The target was NADH pyrophosphatase NudC (Nudix superfamily), from Bacillales.

Target sequence: MIAQGFLIRGQEILMVKQHVERGDIVWNYPGGGIEEGETPEQACIREVEEETGYVVKITSLLVQTPQKYTFLTEIIGGELTVDRASEVNKDIIDAAWVAINDDEKFYLVTKPMLELLAAQNAFKQNLFI

Starting minibinder sequence: INQQLLRKAKALSLERLEEIIAALKRMMREIGPKGVPRDDWEDAKYFIKVFSVAYDQKKREQQ

None of these binders was made or tested, and all structures and binding effects are predictions.

## Step 1: Ala9 and Tyr46

The starting design, the first running best, received phenylalanine in place of Ala9, which had grazed target Leu116, and isoleucine in place of Tyr46, which had rested against target Thr65 and Pro66. The binder bearing both mutations was predicted to perform like the running best, and neither was kept. Phe9 settled against Leu116, but binder Phe51 lost that contact and Ile46 retained only Pro66, so gains and losses may have cancelled.

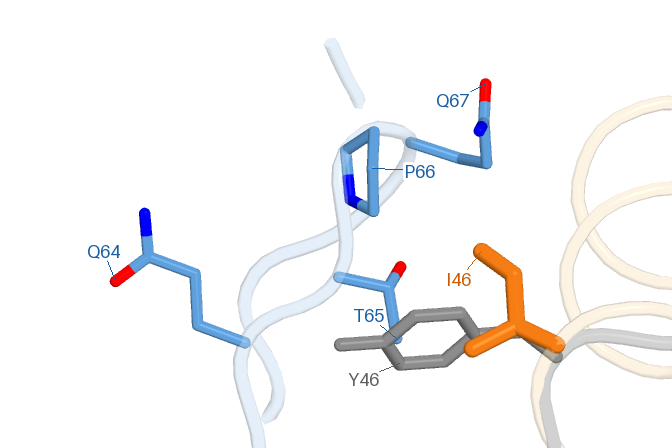
Isoleucine (orange) in place of Tyr46 (gray), with target Thr65, Pro66 and their neighbors in blue. Throughout, dashed lines are the polar contacts of just the one model drawn; some don't hold up in repeat predictions, and the text doesn't count them.

## Step 2: Ala11 and Phe51

Glycine went in place of Ala11, which had brushed target Ala119, and isoleucine in place of Phe51, which had covered target Pro112 and Leu116. Predicted affinity stayed at baseline, so the running best stood. Neither new residue held a steady target contact, suggesting that the Phe51 contacts were dispensable here.

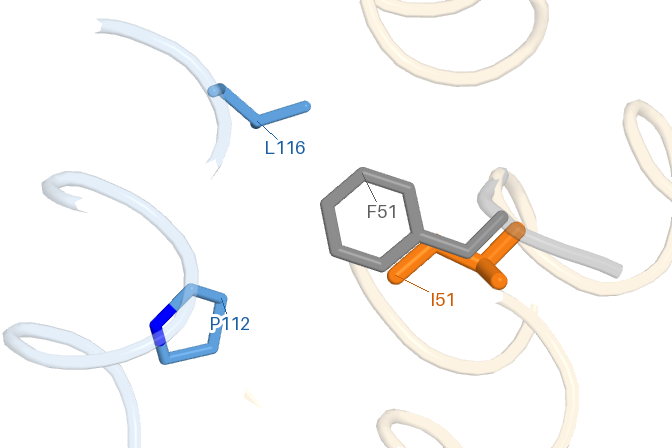
Isoleucine in place of Phe51, with target Pro112 and Leu116.

## Step 3: Trp41 and Tyr46

This step put leucine in place of Trp41, which had no lasting target contact, and glutamine in place of Tyr46, the partner of target Thr65 and Pro66. The modelled interaction kept the strength of the running best, which was retained. Leu41 stayed off the target and Gln46 only skimmed those partners, another hint that position 46 did not need a ring.

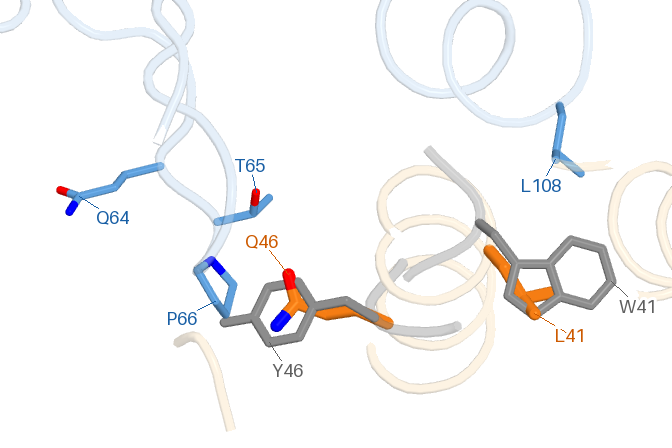
Glutamine in place of Tyr46 and leucine in place of Trp41, with target Thr65, Pro66 and Leu108.

## Step 4: Ile20 and Met27

The binder's second helix received leucine in place of Ile20, which had touched target Glu115, and glutamine in place of Met27, which had lain against target Tyr107 and Leu108. The pair seemed favorable to predicted binding and was carried forward. Both residues preserved those contacts, while Leu20 added target Pro112 and Gln27 hydrogen-bonded to the Leu108 backbone. Binder Glu30 also bonded to Tyr107. Either leucine's different branching or glutamine's amide could have supplied the gain.

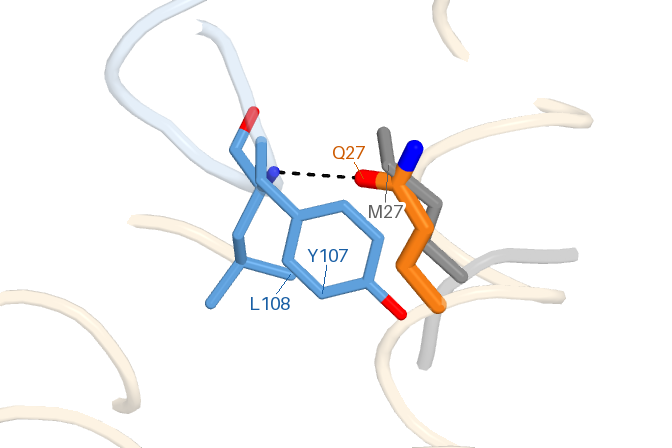
Glutamine in place of Met27, with target Tyr107 and Leu108.

## Step 5: Arg16

The sole mutation was leucine in place of Arg16, which had formed a salt bridge with target Glu115 while sitting near the positive target Lys111. It made predicted binding stronger and joined the running best. Leu16 still leaned on Glu115, and binder Leu12 reached target Leu116. Relief from like-charge repulsion plausibly outweighed the lost salt bridge.

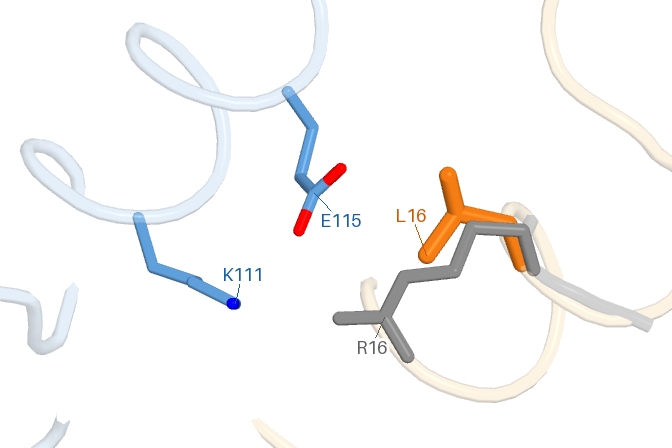
Leucine in place of Arg16, with target Lys111 and Glu115.

## Step 6: Leu12 and Asp43

Valine went in place of Leu12, a loop residue touching target Leu116, and glutamate in place of Asp43, which had hydrogen-bonded to target Thr65 and paired with target Lys68. This form was predicted to grip the target less tightly and was dropped. Glu43 kept both bonds, but binder Asp39 lost its salt bridge to Lys68, and Val12 scarcely reached Leu116. The longer acid may have displaced its neighbor, or valine may have been too short.

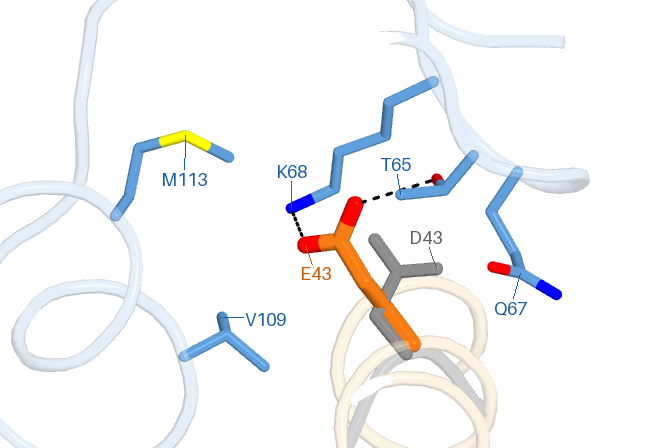
Glutamate in place of Asp43, with target Thr65, Gln67 and Lys68.

## Step 7: Lys34

The loop after the binder's second helix received tyrosine in place of Lys34, which had grazed target Val20. The binder bearing it was predicted to match the running best and was not adopted. Tyr34 lay against target Arg22, a loop contact that apparently added little.

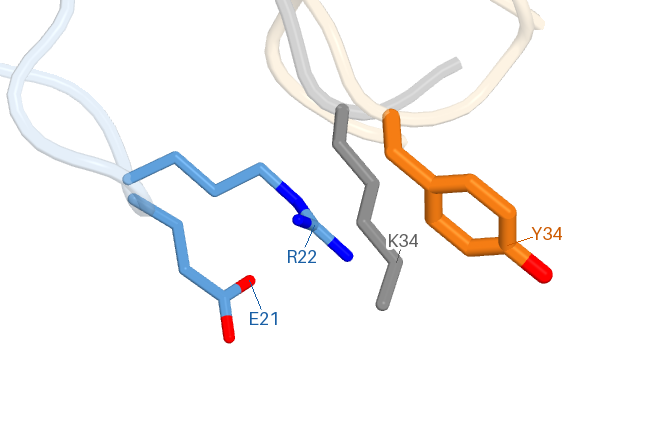
Tyrosine in place of Lys34, with target Glu21 and Arg22.

## Step 8: Leu12 and Phe47

This step put asparagine in place of Leu12, beside target Leu116, and tryptophan in place of Phe47, which had nestled among target Val63, Thr65, Val109, Pro112 and Met113. Predicted affinity fell far below the running best, and the pair was discarded. Asn12 made only glancing contacts, while Trp47 traded Pro112 for Leu116. Both the loss of a nonpolar side chain and the larger ring were plausible causes.

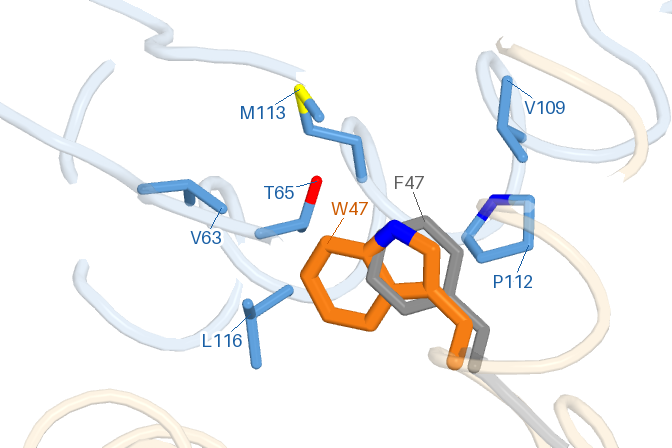
Tryptophan in place of Phe47, with target Val63, Val109, Pro112, Met113 and Leu116.

## Step 9: Leu24 and Asp43

Tryptophan went in place of Leu24, which had touched target Leu108 and Pro112, and serine in place of Asp43, the partner of target Thr65, Gln67 and Lys68. The modelled interaction lost much strength against the running best, so neither was kept. Ser43 gave up the hydrogen bond and salt bridge, probably being too short as well as uncharged. Trp24 added target Lys111 but may have crowded binder Leu20, which lost Pro112.

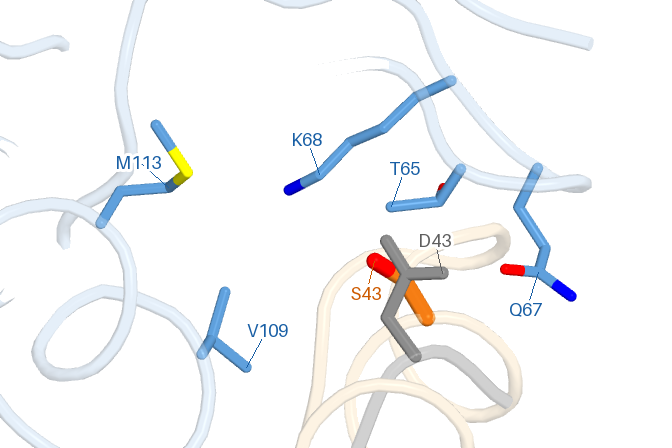
Serine in place of Asp43, with target Thr65, Gln67 and Lys68.

## Step 10: Asn2, Leu16 and Asp40

The binder received methionine in place of Asn2, which had brushed target Gln64, phenylalanine in place of Leu16, against target Glu115, and valine in place of Asp40, which had bonded to target Asn28 and Lys68. The trio seemed highly unfavorable to predicted binding and was set aside. Met2 had no steady partner, Phe16 kept Glu115, and Val40 touched target Leu108 and Val109. Valine could not replace the lost polar bonds, a likely cost, though no variant isolated it.

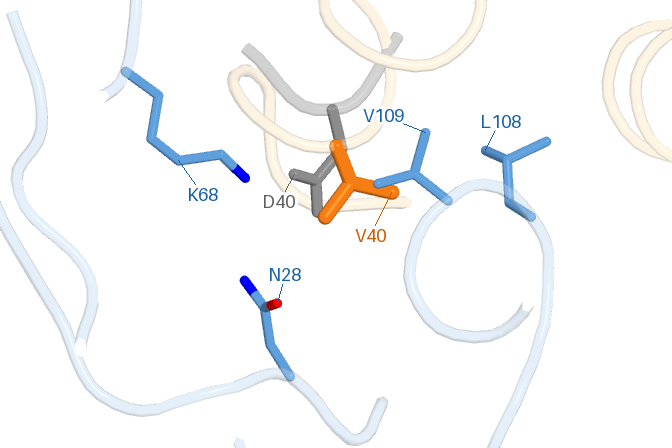
Valine in place of Asp40, with target Asn28, Lys68, Leu108 and Val109.

## Step 11: Ala11, Lys34 and Lys49

This step put leucine in place of Ala11, glycine in place of Lys34 and isoleucine in place of Lys49. Only Lys34 had even grazed the target, at Val20. Together the mutations made predicted binding stronger, and all were carried forward. The new residues touched the target faintly at most, so their own contacts did not explain the gain. It may have been indirect, since binder Leu5 regained target Val63 and binder Lys8 hydrogen-bonded to the backbone of target Leu61 and Leu62.

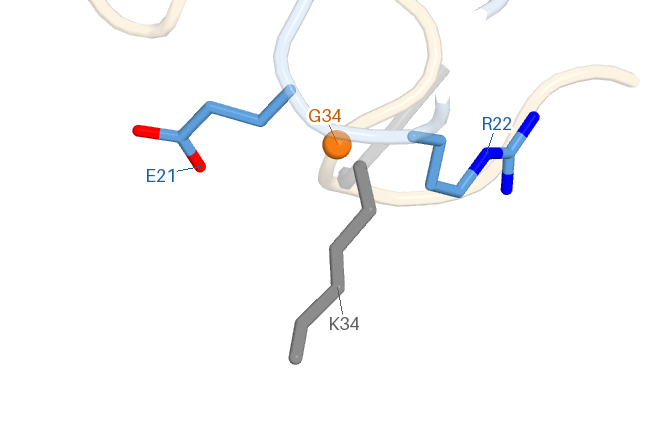
Glycine in place of Lys34, with target Glu21 and Arg22.

## Step 12: Asp40 and Phe47

The binder's third helix received asparagine in place of Asp40, the partner of target Asn28 and Lys68, and isoleucine in place of Phe47, which had covered the largely nonpolar patch around target Val109. This form was predicted to grip more tightly and became the running best. Asn40 hydrogen-bonded to both partners, suggesting that polarity mattered more than charge there. Ile47 retained only Val109, but binder Leu24 now reached it too, and binder Pro37 met target Val26. The smaller side chain may have let the binder seat differently.

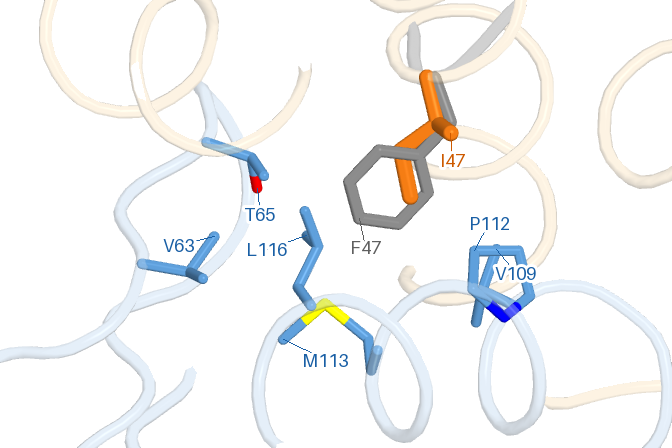
Isoleucine in place of Phe47, with target Val63, Val109, Pro112 and Met113.

## Step 13: Leu20, Gly35 and Glu42

Tyrosine went in place of Leu20, against target Pro112 and Glu115, leucine in place of Gly35, which had skimmed the region around target Arg22, and asparagine in place of Glu42, against target Gln67. The resulting binder was predicted to underperform the running best by a wide margin and was dropped. Yet Tyr20 hydrogen-bonded to Glu115, Leu35 met target Arg22 and Asp24, and Asn42 kept Gln67. Added bulk may have disturbed the fit, as binder Leu16 lost Glu115 and binder Ile31 lost its backbone bond to Arg22.

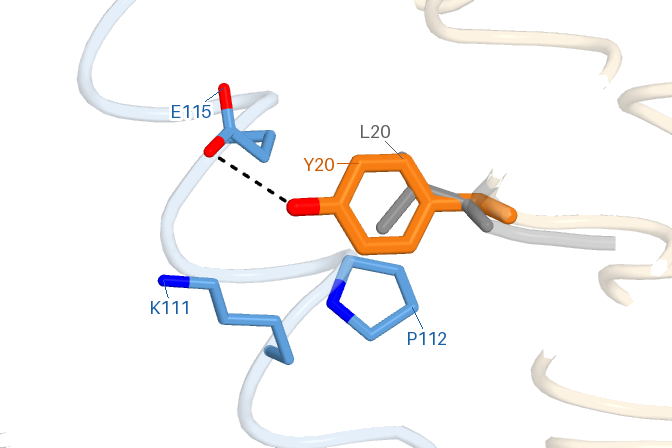
Tyrosine in place of Leu20, with target Lys111, Pro112 and Glu115.

## Step 14: Lys8 and Ala9

The binder's first helix received threonine in place of Lys8, which had touched target Leu62 and hydrogen-bonded to target Gln120, and leucine in place of Ala9, near target Leu116. Relative to the running best, the pair lowered predicted affinity and was not kept. Thr8 still touched Gln120 but lost the bond and Leu62, while Leu9 rested on Leu116. Lysine's reach was probably worth more than that new contact.

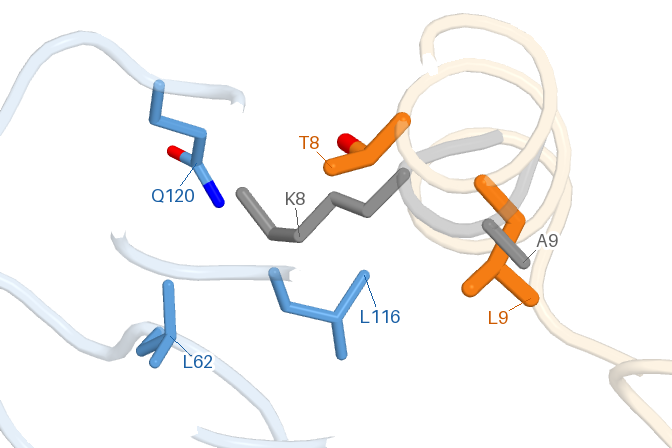
Threonine in place of Lys8 and leucine in place of Ala9, with target Leu62, Leu116 and Gln120.

## Step 15: Leu16 and Phe51

This step put asparagine in place of Leu16, against target Glu115, and isoleucine in place of Phe51, against target Pro112 and Leu116. The modelled interaction weakened greatly, and the running best stood. Neither new residue maintained a target contact. Because Ile51 had been tolerated in step 2, Asn16 was the likelier cause, although the surrounding design had since changed.

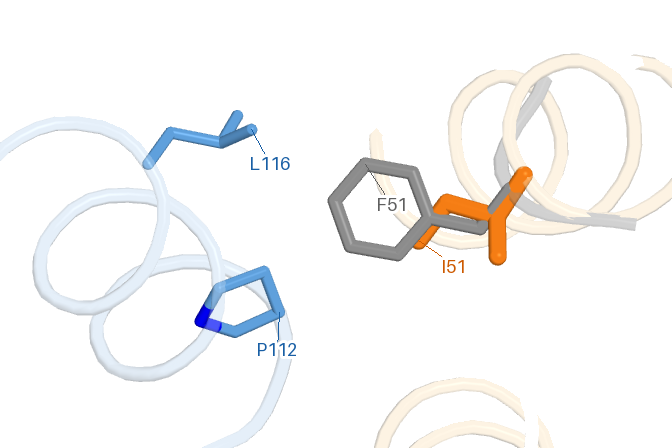
Isoleucine in place of Phe51, with target Pro112 and Leu116.

## Step 16: Leu24 and Glu30

Phenylalanine went in place of Leu24, which had spanned target Leu108, Val109 and Pro112, and asparagine in place of Glu30, which had hydrogen-bonded to target Tyr107. The pair seemed strongly unfavorable to predicted binding and was discarded. Phe24 kept only Leu108, Asn30 lost the bond, and binder Leu20 and Ile47 lost Pro112 and Val109, respectively. A poorly fitting ring was the likelier problem, since the Glu30 bond had also vanished in the favorable step 5.

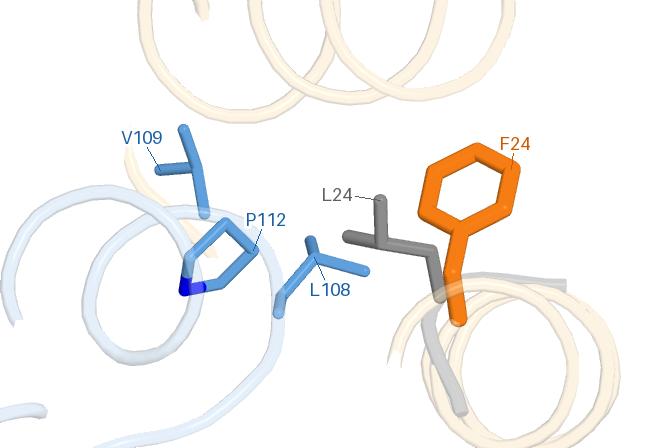
Phenylalanine in place of Leu24, with target Leu108, Val109 and Pro112.

## What the predictions favored

The best design overall came from step 12. It was predicted to bind far better than the start, with a confidently modelled interface.

Final sequence: INQQLLRKAKLLSLELLEELIAALKRQMREIGPGGVPRDNWEDAKYIIIVFSVAYDQKKREQQ

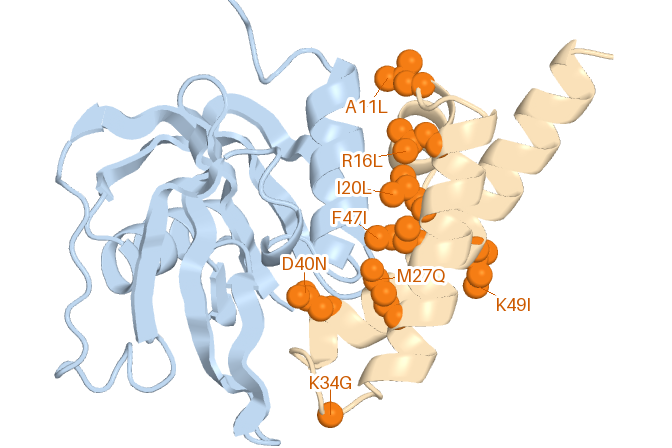
The final complex, with the target pale blue, the binder pale orange and side chains differing from the start as orange spheres.

Against the target stretch from Leu108 to Leu116, the predictions favored medium-sized aliphatic side chains: leucine at binder positions 12, 16, 20 and 24, and isoleucine at 47. Around these, they favored polar groups able to reach specific partners. Binder Asn40 served target Asn28 and Lys68, binder Asp43 served target Thr65 and Lys68, binder Gln27 met the target Leu108 backbone, and binder Lys8 reached target Gln120. Binder position 46 appeared tolerant.

The predictions disfavored arginine near target Lys111, along with binders carrying aromatic rings at 20 or 24, tryptophan at 47, valine at 40, a longer or shorter side chain at 43, or asparagine at 12 or 16. Apart from the arginine, these lessons came from combined mutations and remained inferences.